# Substitutions in a minibinder against a bacterial surface-adhesin protein E-like domain-containing protein

Target sequence: MKNIFIMSLFAFFVASSVSEGADWLHFVDSMQGDRCYIDVDSIERTAPDTMKVIRKVEPEHSQDIASLVSSLEMDCKGSRIKSIEETTYFKNGTTQTSRGNNQFRKINPDDLDEALLELVCSLKKM

Starting minibinder: NDEELKEILDLVEDLIDAVKEIREDNSDDDDKVEQLSALIDFLEMMKDTIKKYMGRDLGHNAVSFFFTWLTLFFMLFVEVMSQ

All structures and binding effects here are computed predictions, so experiments might show something different.

1. Predicted affinity after V19Y and F67W: about unchanged. Binder position 19 makes no steady target contact with either side chain. Binder F67 only grazes target F13, and W67 finds no lasting partner. Binder K52 also loses its salt bridge to target E114. The starting sequence remains the working design.

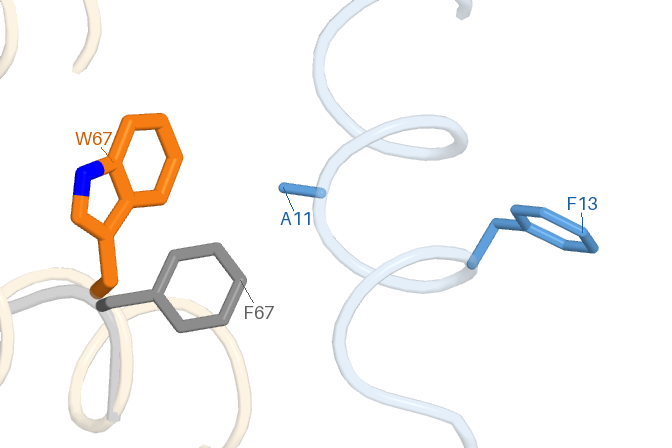
F67W near target A11 and F13, with the old side chain gray, the new one orange and target residues blue. Each close-up shows one of several predicted models, with close polar atoms joined by dashes; the text goes by what most predictions agree on, which may be fewer bonds.

2. A38S with R56H yields a binder expected to grip the target less firmly than the working design. Binder A38 brushes target K125 and M126, while binder R56 forms salt bridges with target D110 and E114. The variant cannot be placed reliably. A shorter, mostly neutral histidine may forfeit those bridges, but either substitution could be responsible.

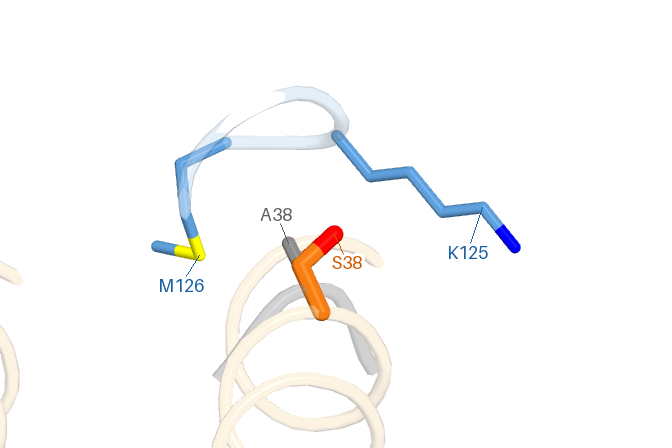
A38S beside target K125 and M126.

3. Engineered into the working design, A18Q preserves predicted binding. Alanine has no steady partner, whereas the longer glutamine reaches from helix 1 to target I6. An added contact need not bring a gain, and the substitution is not kept.

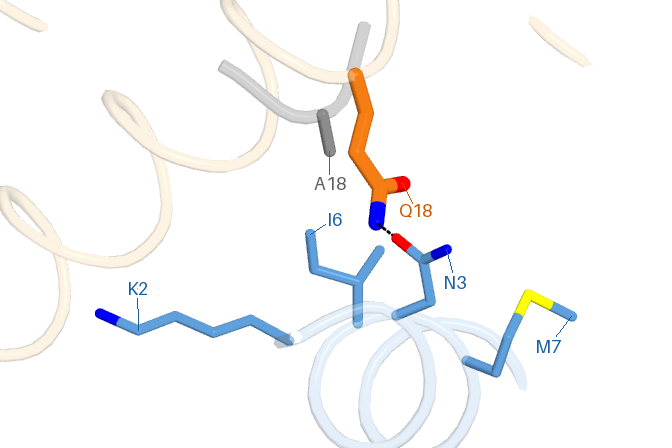
A18Q with target K2, N3, I6 and M7.

4. Introduced into the working design, S64Q produces a predicted gain in binding. On helix 3, serine just grazes target F27. Glutamine lies against target V28 and D29 and hydrogen-bonds to target H26 and the D29 backbone. Its reach and amide group probably suit this exposed strand. S64Q is carried forward.

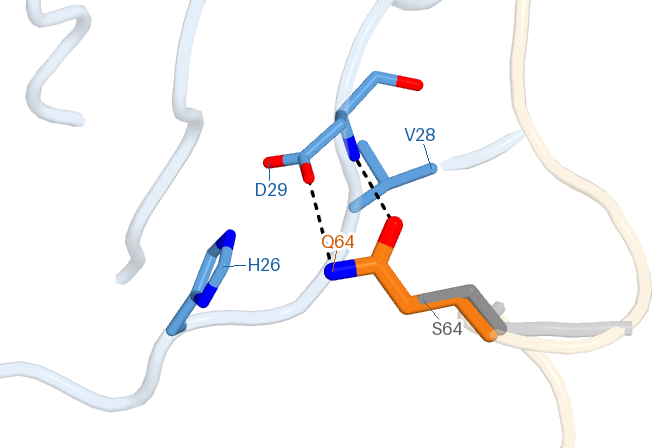
S64Q with target H26, V28 and D29.

5. L70D makes predicted binding much weaker. The leucine on helix 3 rests against target F13, and the variant has no dependable bound arrangement. A short, negatively charged side chain may be costly beside this hydrophobic target helix, and aspartate also tends to destabilize helices. Leucine stays.

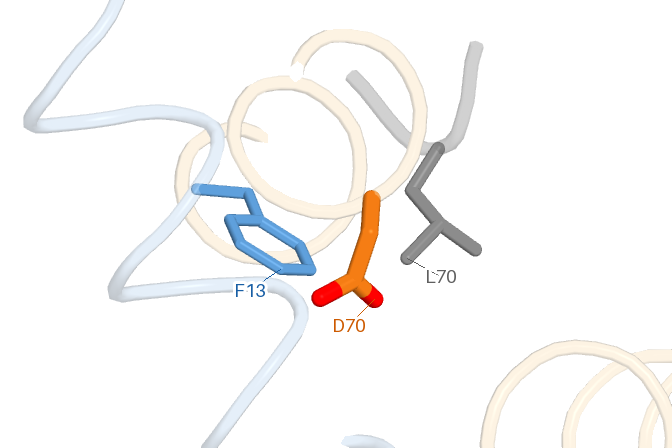
L70D near target F13, with the variant overlaid on the earlier design's pose.

6. The short version for Y53V: much worse binding is expected. The tyrosine on helix 2 only skims target E114, A115 and E118, yet the valine variant cannot be positioned with confidence. Such light contacts do not explain so large a loss. Tyrosine stays.

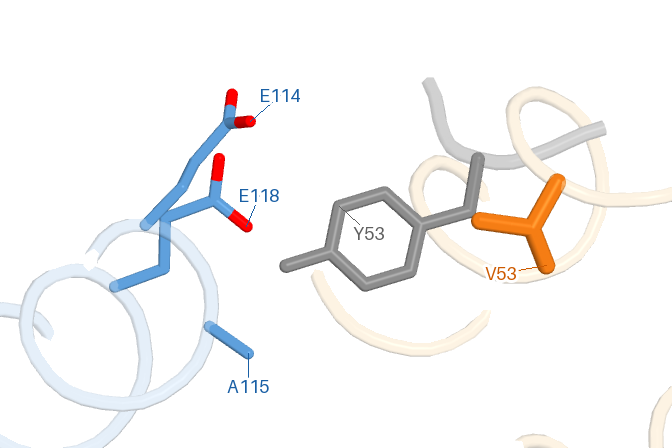
Y53V with target E114, A115 and E118.

7. Predicted affinity after K52M: about the same. Binder K52 forms salt bridges with target E114 and E118, while methionine simply packs against E118. That packing may compensate, or the bridges may contribute little, as is common near solvent. Lysine is retained.

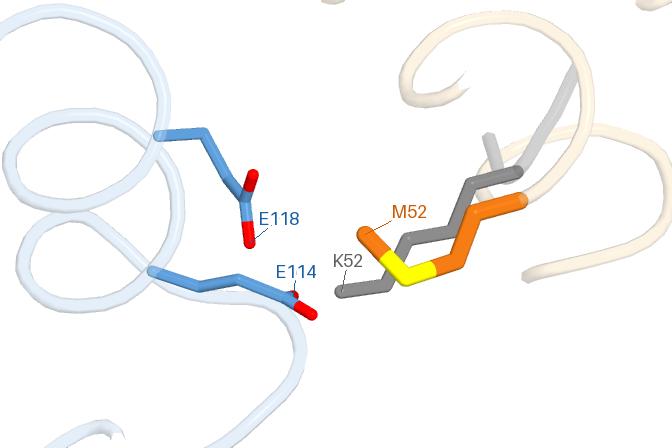
K52M beside target E114 and E118.

8. W69F yields a binder predicted to hold the target less firmly. Binder W69 spans target E118, L119 and S122, but the smaller ring misses E118. The binder loop also changes partners: L58 and G59 lose contacts with target D110, and G59 with target M31, while binder N61 gains target V28 and D29. Tryptophan's bulk may help seat this whole region, and it stays.

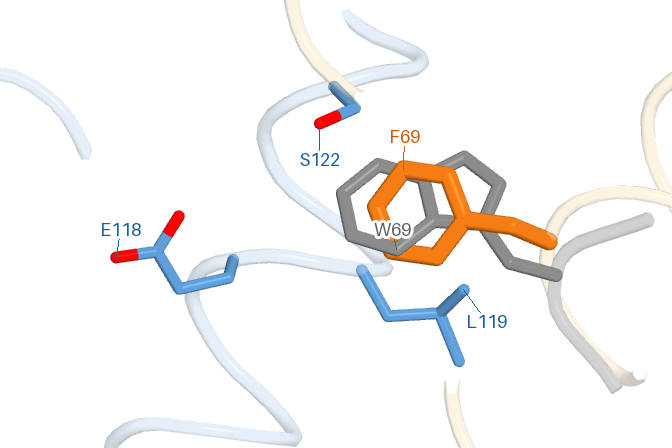
W69F with target E118, L119 and S122.

9. Built into the working design, F42I and L76V greatly loosen predicted binding. Binder F42 lies against target S122 and L123, and binder L76 against target M126. No reliable complex emerges for the variant. Shrinking both side chains plausibly leaves the target's C-terminal end poorly covered, though their effects cannot be separated. Neither is kept.

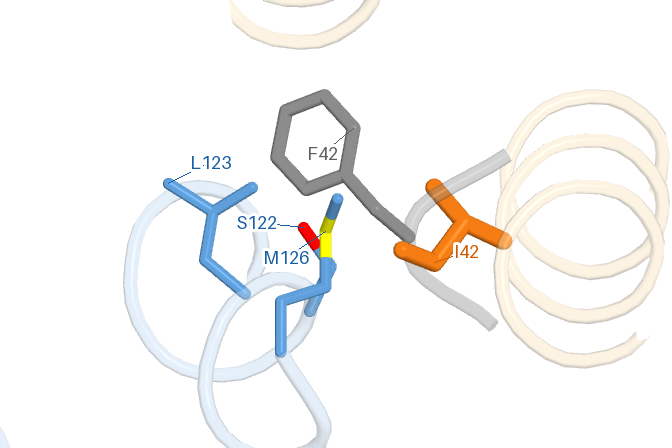
F42I with target S122, L123 and M126.

10. Introduced together, Q64L and F77L produce no net change in predicted binding. Binder L64 still packs against target V28 and D29 but lacks glutamine's hydrogen bonds, and binder position 77 lets go of target M7. New packing, of binder F67 on target L9 and binder T71 on target F13, may offset these losses. The working design stands.

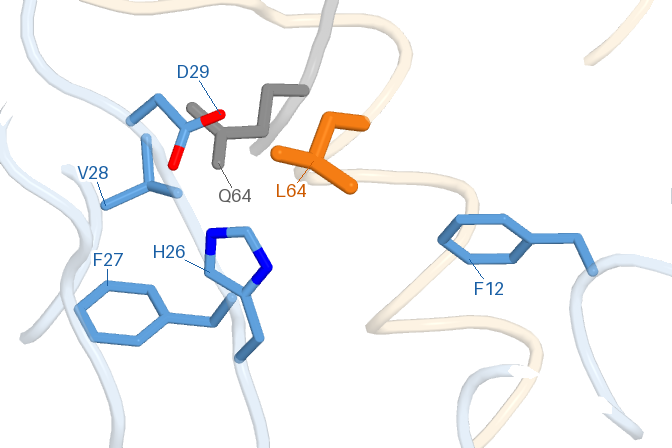
Q64L with target H26, F27, V28 and D29.

11. Y53F makes computed binding far weaker and is set aside. Only a hydroxyl is removed from a binder ring that lightly touches target E114, A115 and E118, yet the variant has no trustworthy placement. Together with Y53V, this suggests that the hydroxyl matters in the present sequence, although the contacts do not show why.

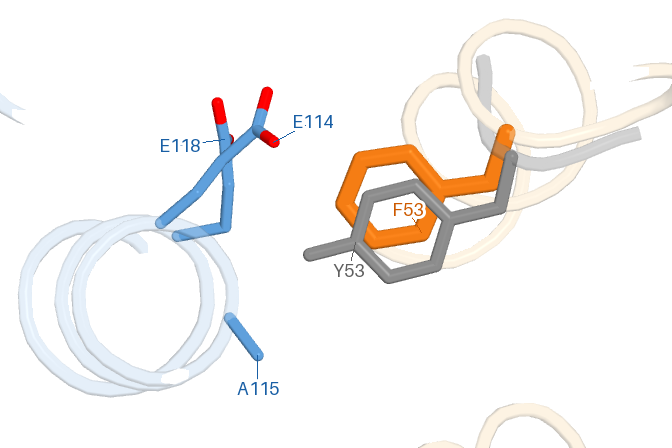
Y53F with target E114, A115 and E118.

12. In brief, for F65V with F74Q: much worse predicted binding. Binder F65 nestles among target F27, A115 and L119, and binder F74 meets target F10 and F13. The variant finds no convincing fit. Valine probably underfills the first patch, and polar glutamine may suit the aromatic second one poorly, but neither is tested alone. Both phenylalanines stay.

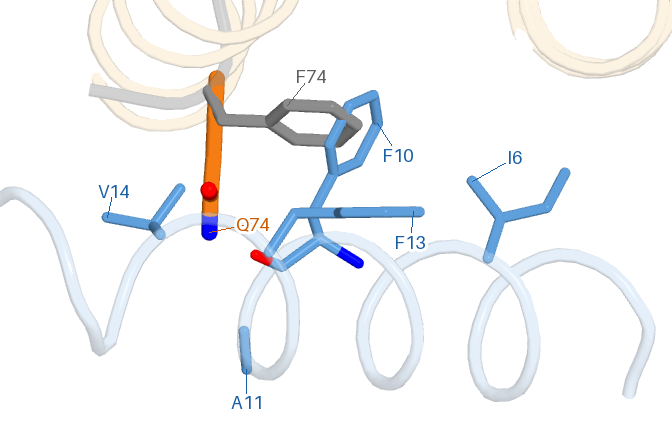
F74Q with target I6, F10, F13 and V14.

13. Predicted affinity after H60F: improved. In the binder loop, histidine contacts target V28, L112 and A115. Phenylalanine keeps V28 and A115 and exchanges L112 for target D110 and D111. A nonpolar ring may sit more comfortably against the valine and alanine. H60F joins the working design.

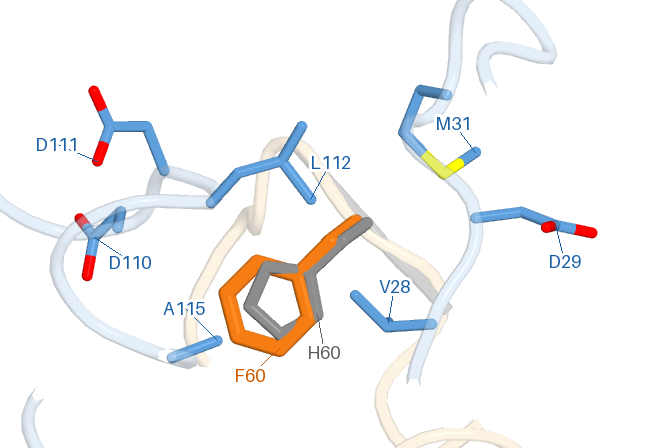
H60F with target V28, D110, D111, L112 and A115.

14. L11Y with T71E yields a binder expected to grip more firmly. Binder Y11 packs against target I6, which leucine hardly reaches. Binder position 71 trades a faint contact with target V14 for faint ones with target S17, V18 and L25, while binder Q64 loses its hydrogen bond to target H26. Longer reach at either substituted position could explain the gain, and both are carried forward.

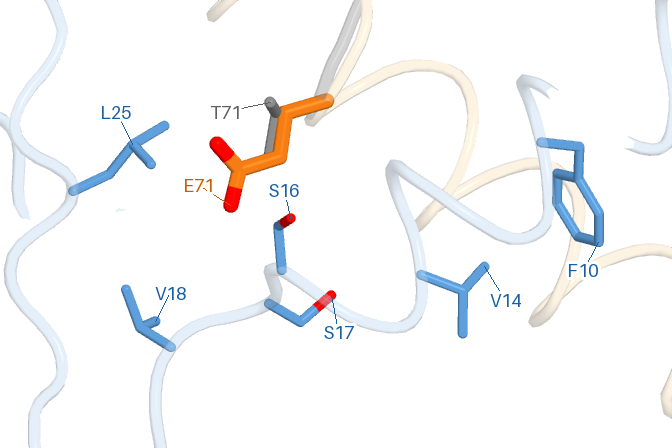
T71E with target V14, S17, V18 and L25.

15. Engineered into the working design, A18R and R56F sharply loosen modelled binding. Binder position 18 has no steady partner before or after, while F56 gives up arginine's salt bridge to target D110 and gains nothing. Binder Y11 also leaves target I6, although binder Q64 regains target H26. The lost bridge is a plausible cause, as in step 2, but neither step isolates it. The pair is dropped.

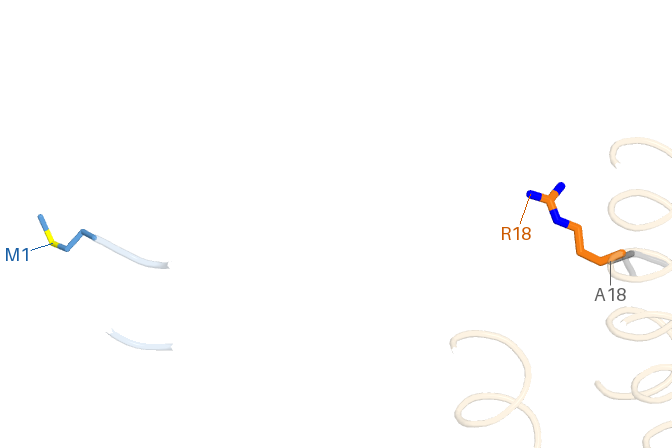
A18R near target M1.

16. Introduced into the working design, Q64I produces a large predicted loss in binding. Isoleucine still touches target D29 but loses the hydrogen bond to its backbone and the packing against target V28. Other contacts shift, including the loss of binder Y53's hydrogen bond to target E114. Since leucine is tolerated alongside F77L in step 10, isoleucine's branching near the backbone may matter more than the missing amide. Glutamine stays.

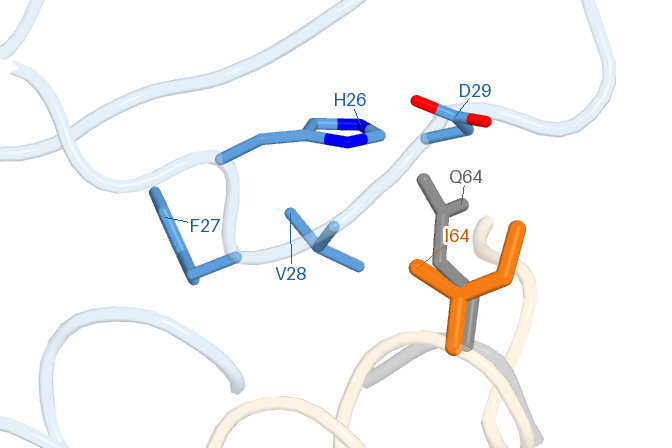
Q64I with target H26, F27, V28 and D29.

17. D57Y makes predicted binding essentially no different. Either side chain at this binder loop position merely brushes target D110, which suggests a peripheral role. Added contacts, of binder Q64 with target H26 and binder E71 with target S17, bring no clear benefit. Aspartate is retained.

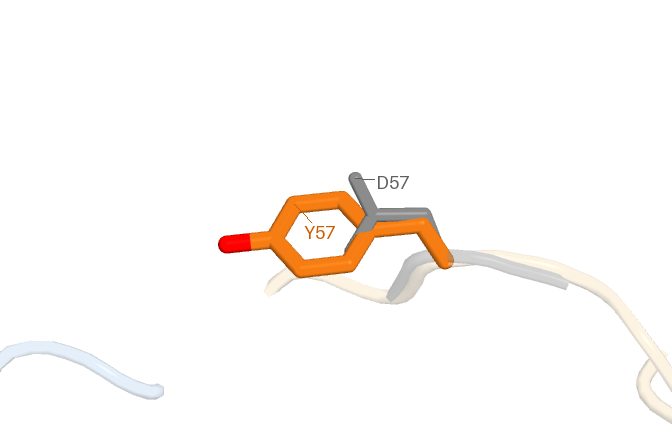
D57Y, with no target residue near enough to draw.

18. The short version for L70K: no change is expected. Binder L70 now has no steady target contact, and neither does lysine. The binder shifts, gaining polar contacts with target E114 and H26 while losing another with E114 and packing against target I6 and F10. The contrast with L70D may reflect lysine's flexibility, its compatibility with helices or the intervening substitutions. Leucine stays.

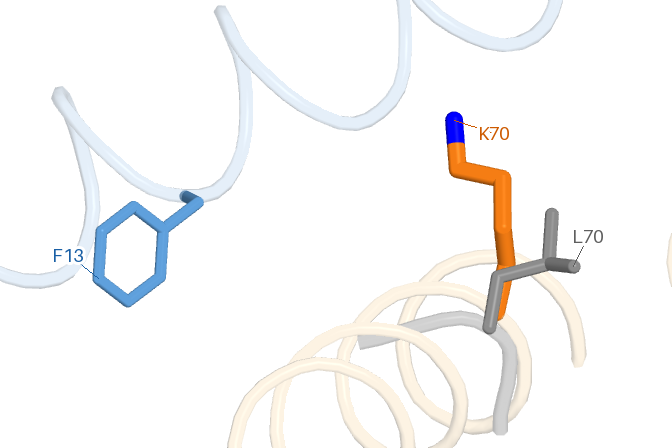
L70K near target F13.

19. Predicted affinity after Y53F and T68G: improved. Binder F53 loses tyrosine's hydrogen bond to target E114 but packs against both E114 and E118. Binder G68 gives up threonine's hydrogen bond to the target F27 backbone and most of its packing against target L25 and F27. Meanwhile binder E71 settles against target L25, and binder R56 adds a bridge to target E114. Y53F alone fares badly in step 11, so room made by glycine, or the substitutions adopted since, may change its effect. Both are kept.

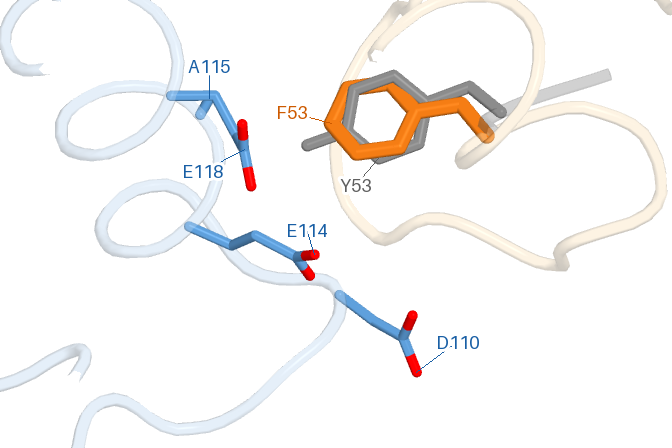
Y53F with target D110, E114, A115 and E118.

The best design overall carries L11Y, Y53F, H60F, S64Q, T68G and T71E. It is predicted to bind far better than the start, with a confidently modelled interface.

Final sequence: NDEELKEILDYVEDLIDAVKEIREDNSDDDDKVEQLSALIDFLEMMKDTIKKFMGRDLGFNAVQFFFGWLELFFMLFVEVMSQ

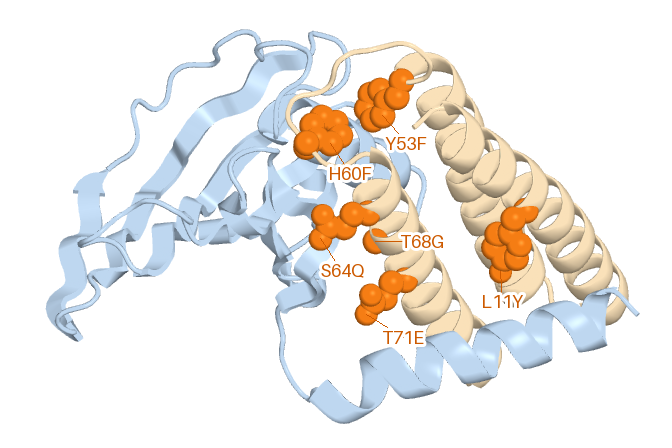
The final complex, with the target pale blue, the binder pale orange and side chains that differ from the start as orange spheres.

Against this target, the predictions favor large hydrophobic side chains at the center of the interface. Binder F42, F65 and W69 cover the target helix around L119 and S122, with F65 also reaching target F27. Binder F74, Y11 and L15 cover the target's hydrophobic N-terminal helix. Among these aromatic residues, only W69 is tested alone.

Around that center, the predictions favor a nonpolar ring at binder position 60, glutamine at 64 to meet the target strand at D29, and probably arginine at 56 to pair with target D110 and E114. Binder position 53 appears to need an aromatic ring, with phenylalanine favored only in the later sequence containing G68. Binder positions 19, 52, 57 and 67 tolerate the substitutions tried. The predictions argue against shrinking the binder's central aromatics, removing its positive charge at 56, or placing isoleucine at 64 or aspartate at 70.